Student: The target is a YCII-related domain-containing protein from Lactococcus lactis: MFLVEINIKETELNKLTETEATMMLEQHRKWFNNYAEKGTFLLVGPFKNSGMSGMIISKNDNIELLQAIISEDVYYPNLAEYSIREFSANIISDKLKNYKGE

The starting binder is a nanobody: QVQLAESGGGLVQAGGSLRLSCAASGRTSSIKALGWFRQAPGKERDFVAGIFVADGSTYYADSVKGRFTITRDNYKNTLYLQMDSLKPEDTAVYYCKGILNFISESEPFHVWGQGTLVTVSS

Numbering each chain sequentially, how does it sit?

Tutor: Every structure and outcome here is computed, with no experimental check. Binder Phe47, Phe52 and Tyr59 gather around the target's helical Met23, while binder Lys97 pairs with target Glu20. Binder Lys32 hydrogen-bonds to the target loop at Val74, Tyr76 and Asn78, and binder Phe109 rests on target Lys15, Leu16 and Leu79.

Student: Binder Phe102, in CDR3, grazes target Pro77 and Asn78. Tell me what F102Q does to affinity.

Tutor: It raises predicted affinity, so this becomes the reference, the design that swaps are made on and compared with. The glutamine packs against target Asn78, a polar neighbour that may suit an amide better than a ring.

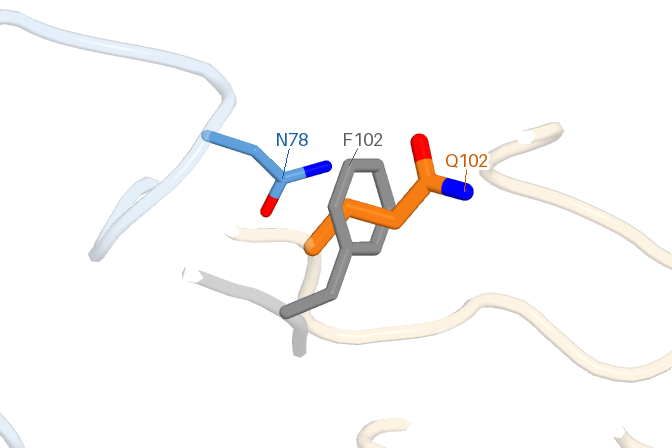
F102Q beside target Asn78, with the old side chain gray, the new one orange and target residues blue. In every panel, a dashed line is a polar contact in that particular model; only those that persist from model to model count as bonds in the text.

Student: In CDR3, Asn101 lies against target Pro77, and Glu105 has no lasting contact. Are N101R and E105K likely to make the binder stickier?

Tutor: No, likely less sticky, so the reference stays. The arginine still meets the proline and the lysine finds no partner, while binder Ile99 loses target Met24. Both swaps add positive charge without gaining a salt bridge.

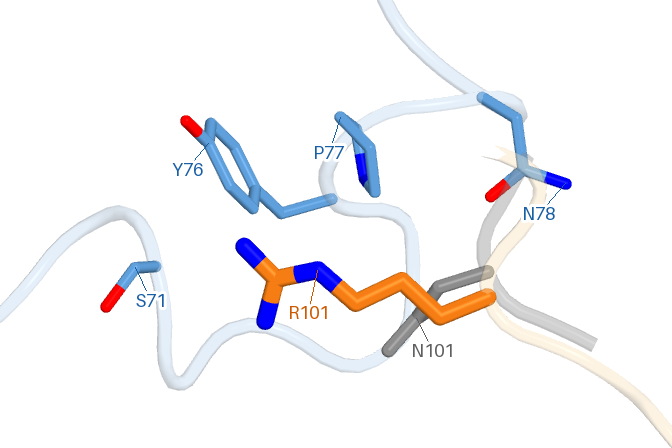
N101R with target Ser71, Tyr76, Pro77 and Asn78.

Student: Binder Gln102 touches target Asn78, and binder Phe109 touches target Lys15 and Leu16. With Q102T and F109W, is binding tightened or loosened?

Tutor: Seemingly neither, in the prediction, and neither is kept. The threonine hydrogen-bonds to target Asn78 and the tryptophan to target Glu12, but binder Lys32 and Ser57 lose hydrogen bonds, perhaps cancelling the gain.

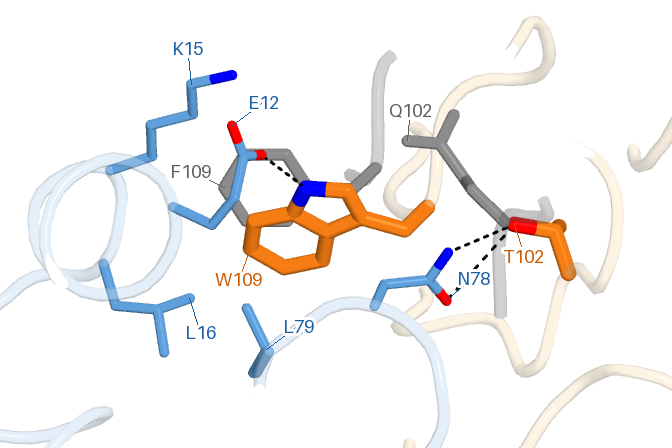
F109W and Q102T with target Glu12, Lys15, Leu16, Asn78 and Leu79.

Student: Summarise the consequence of pairing F109W with A54I, at a CDR2 alanine without steady contact.

Tutor: Essentially unaltered predicted binding, so the reference stands. The isoleucine reaches target Glu72 and the tryptophan again bonds to target Glu12, but contacts slip elsewhere. The larger ring shows no net benefit in either pairing.

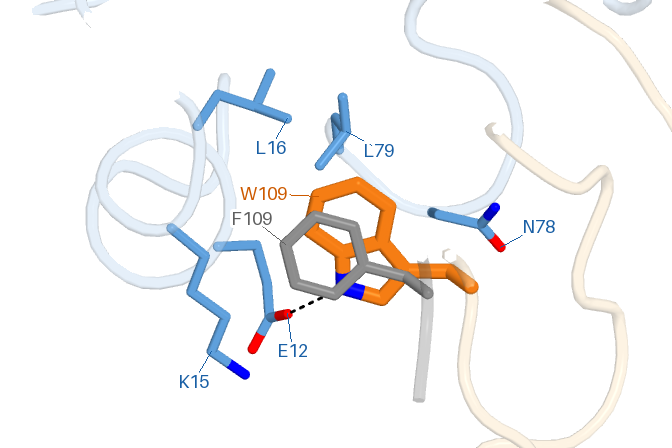
F109W with target Glu12, Lys15, Leu16, Asn78 and Leu79.

Student: Tell me what A54I does to affinity alongside N101G, which removes the side chain resting on target Pro77.

Tutor: It leaves predicted affinity about unchanged, and the reference holds. Both new residues only brush the target, and binder Lys32 trades target Val74 and Asn78 for the Asp73 backbone. The asparagine side chain looks dispensable.

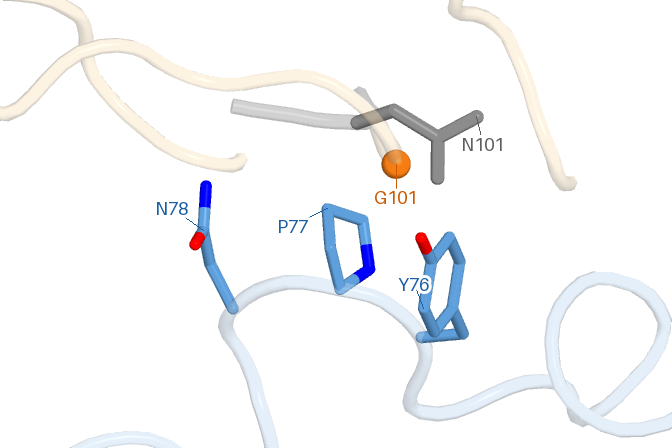
N101G with target Tyr76, Pro77 and Asn78.

Student: Binder Ala33, in CDR1, has no steady contact, Gln102 meets target Asn78, and His110, in CDR3, grazes target Lys15. Are A33V, Q102T and H110L likely to make it stickier?

Tutor: Yes, likely stickier, and all three enter the reference. The valine brushes target Met24, the threonine hydrogen-bonds to Asn78, and the leucine packs on target Leu16. Polar and greasy groups each find a match, though no swap can be singled out.

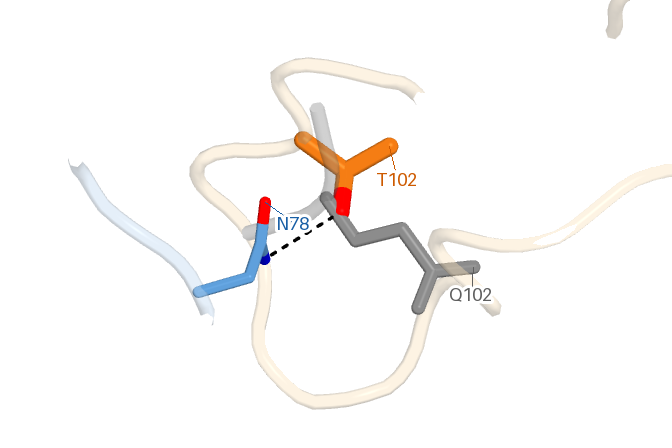
Q102T with target Asn78.

Student: In CDR2, Phe52 covers target Met23, Met24, Gln27 and Val74, and Tyr59 touches Met23. Binder Phe109 now spans target Glu12, Lys15, Asn78 and Leu79. Do F52M, Y59F and F109K tighten or loosen binding?

Tutor: They loosen it greatly in the model and are dropped. Binder Phe59 still packs, but Met52 keeps only target Met24 and Gln27, and Lys109 holds nothing. Losing two well-seated rings probably explains it.

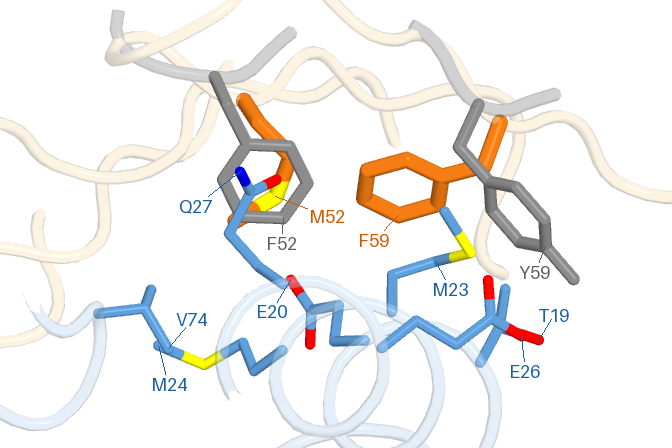
F52M and Y59F with target Thr19, Glu20, Met23, Met24, Gln27 and Val74.

Student: Summarise F52L, in that same patch, with L100E, at a CDR3 leucine skimming target Asn78.

Tutor: Sharply reduced predicted binding, so the reference stays. Binder Leu52 misses target Met24 and Val74, the glutamate has no partner, and binder Lys32 loses its backbone bonds. Leucine may be too small to bridge helix and loop.

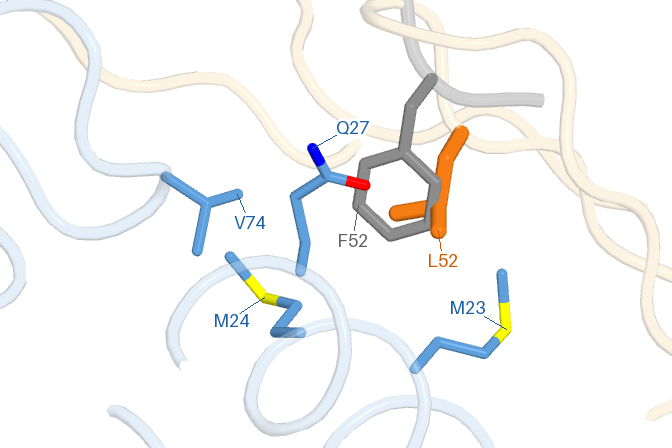
F52L with target Met23, Met24, Gln27 and Val74.

Student: Binder Asp55, in CDR2, forms a salt bridge with target Lys30, Thr102 bonds to target Asn78, and Phe109 fills its patch. Tell me what D55Q, T102L and F109Q do to affinity.

Tutor: They lower predicted affinity steeply and are discarded. Binder Gln55 trades the salt bridge for a bond to target Glu72's backbone, Leu102 keeps only its backbone bond, and Gln109 disengages. Any of these losses could contribute.

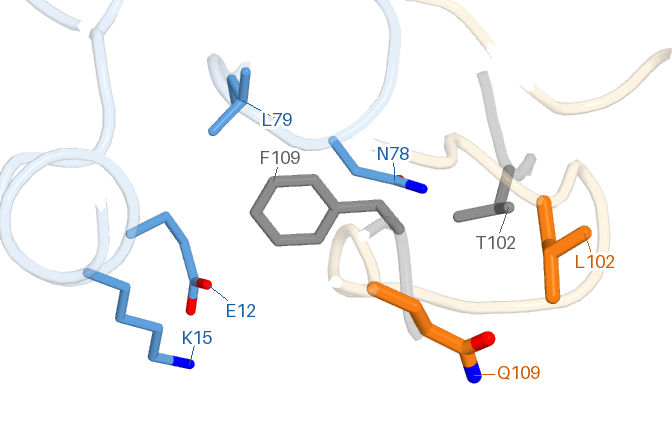
F109Q and T102L with target Glu12, Lys15, Asn78 and Leu79.

Student: Is F52Y alone, adding a hydroxyl to the ring on the target's methionines, likely to make it stickier?

Tutor: No, likely less sticky, so phenylalanine stays. The tyrosine keeps target Gln27 and Val74 but leaves both methionines. This isolates the position, and suggests that a polar tip fits the greasy patch poorly.

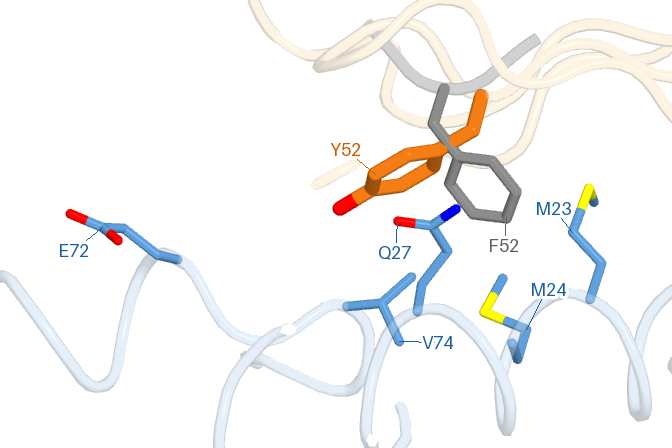
F52Y with target Met23, Met24, Gln27, Glu72 and Val74.

Student: Binder Lys32, in CDR1, bonds to the backbone of target Val74 and Tyr76. With K32H, plus F52L at the methionines and T102D at target Asn78, is binding tightened or loosened?

Tutor: Greatly loosened, by the look of the prediction, and nothing is kept. No reliable arrangement emerges, so contacts cannot explain it. Histidine may lack lysine's reach, but three contact points change together.

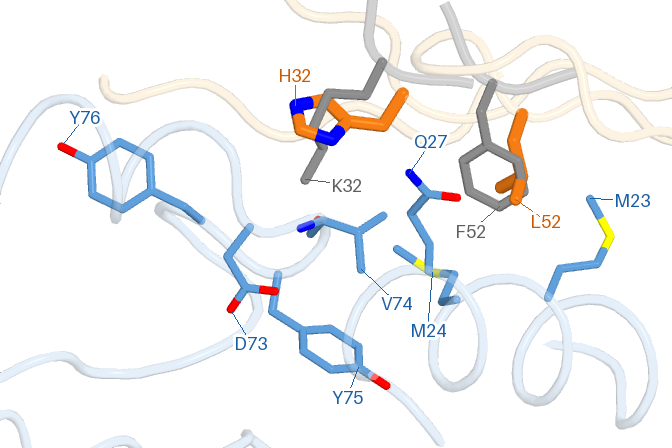
F52L and K32H with target Met23, Met24, Gln27, Val74 and Tyr76.

Student: Summarise F52L with L100F and T102S, the latter two at positions next to target Asn78.

Tutor: Much reduced predicted binding, leaving the reference in place. Binder Leu52 touches only target Gln27, Phe100 finds nothing, and Ser102 retains just the backbone bond. Thinner packing on the target helix is again a plausible cause.

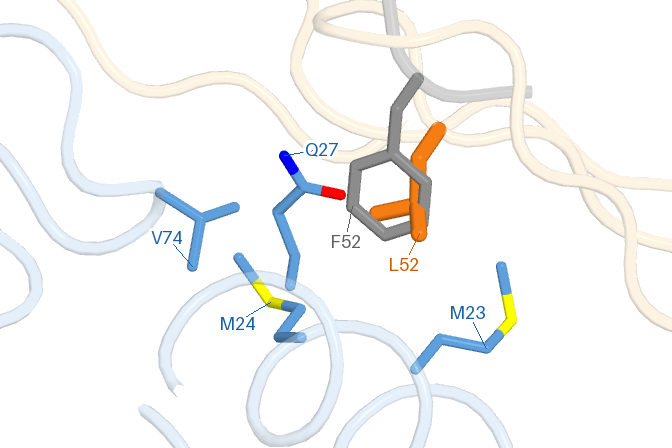
F52L with target Met23, Met24, Gln27 and Val74.

Student: Tell me what D55P and Y59P do to affinity, given those residues' contacts with target Lys30 and Met23.

Tutor: They lower predicted affinity sharply and are set aside. Binder Pro59 still touches Met23, but both Pro55 and Ser57 are without a bond to target Lys30. Prolines may also distort CDR2's backbone.

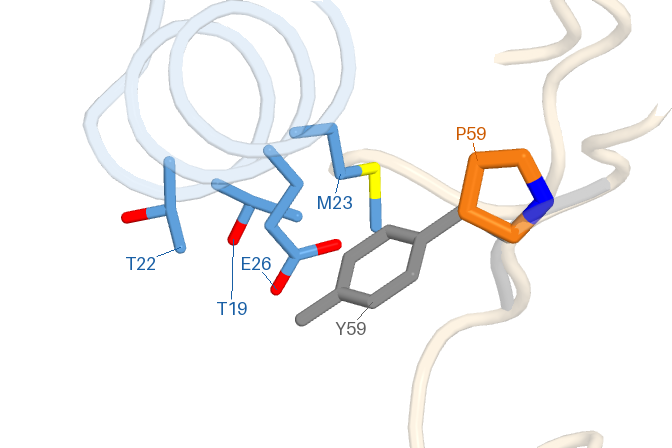
Y59P with target Thr19, Thr22, Met23 and Glu26.

Student: Binder Phe52 sits on the target's methionines, and binder Leu110 on target Leu16. Are F52R and L110Q likely to make it stickier?

Tutor: No, likely far less sticky, so the reference holds. The model cannot place this binder with confidence. Presumably charged and polar groups suit these hydrophobic contacts badly.

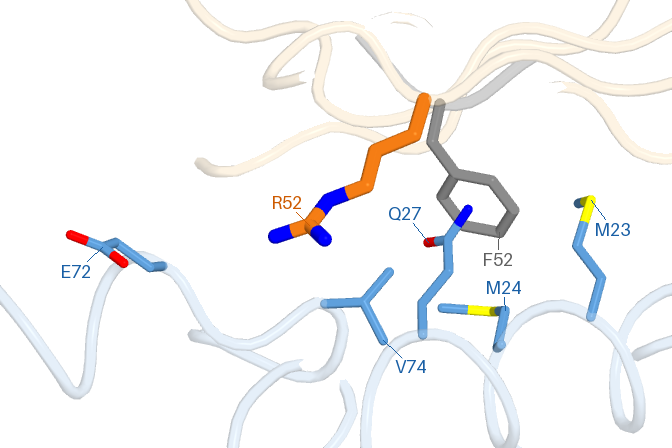
F52R with target Met23, Met24, Gln27, Glu72 and Val74.

Student: Binder Lys32 grips the target loop, while Val33 and CDR2's Gly50 skim target Met24 and Met23. Do K32Y, V33L and G50Y tighten or loosen binding?

Tutor: Predicted binding loosens greatly, and they are dropped. With no dependable pose, I can only suspect the missing lysine or crowding by larger side chains.

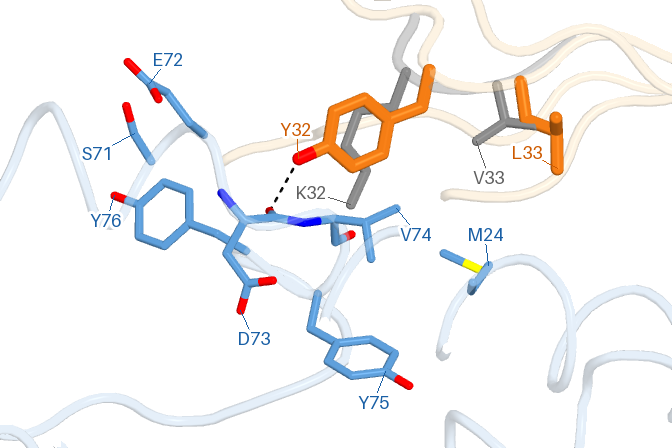
K32Y and V33L with target Met24 and Ser71 through Tyr76.

Student: Summarise K32Q, K97N and L110W, at the residues holding the target's loop backbone, Glu20 and Leu16, respectively.

Tutor: Severely reduced predicted binding, so none carries forward. The placement is again uncertain. Removing both lysines probably costs the backbone bonds and a salt bridge, though the tryptophan may matter too.

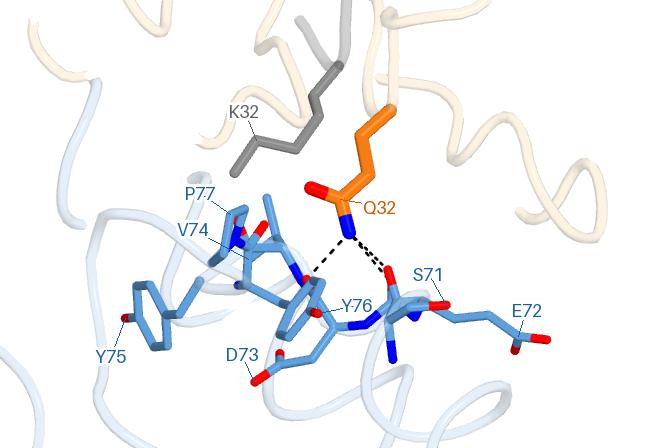
K32Q with target Ser71 through Pro77.

Student: Binder Ala54 still lacks a steady contact, and Asn101 lies by target Pro77. Tell me what A54I and N101G do to affinity on the present reference.

Tutor: They raise predicted affinity, and both are kept. The isoleucine packs on target Glu72, the glycine skims the target loop, and binder Lys32 bonds to the backbone of target Ser71, Asp73 and Tyr76. Glycine may let the loops settle closer. This pair was neutral in an earlier round, so the surrounding residues seem to matter.

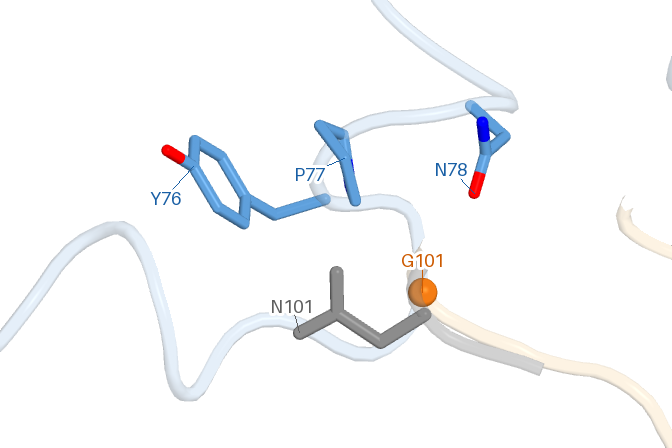
N101G with target Tyr76, Pro77 and Asn78.

Student: Which design is best overall?

Tutor: That one, carrying A33V, A54I, N101G, F102T and H110L. It is predicted to bind far better than the start, with a confidently modelled interface: QVQLAESGGGLVQAGGSLRLSCAASGRTSSIKVLGWFRQAPGKERDFVAGIFVIDGSTYYADSVKGRFTITRDNYKNTLYLQMDSLKPEDTAVYYCKGILGTISESEPFLVWGQGTLVTVSS

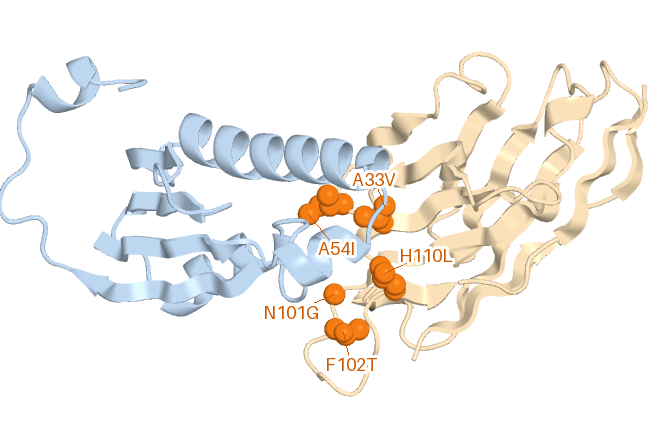
The final complex, target pale blue and binder pale orange, with side chains that differ from the start as orange spheres.

Student: What does this target want from a binder?

Tutor: The predictions favor phenylalanine at binder position 52, covering target Met23, Met24, Gln27 and Val74; even tyrosine does worse. They favor a ring at 109 near target Lys15 and Leu79, leucine at 110 on target Leu16, and threonine at 102 bonding to target Asn78. Binder Lys32 serves the target loop's backbone, while Lys97 and Asp55 pair with target Glu20 and Lys30. Isoleucine at 54 with glycine at 101 helps in the right setting.

They disfavor polar groups on the hydrophobic patches, prolines in CDR2 and replacing those charged residues. Except at position 52, these preferences rest on combined swaps and are less certain.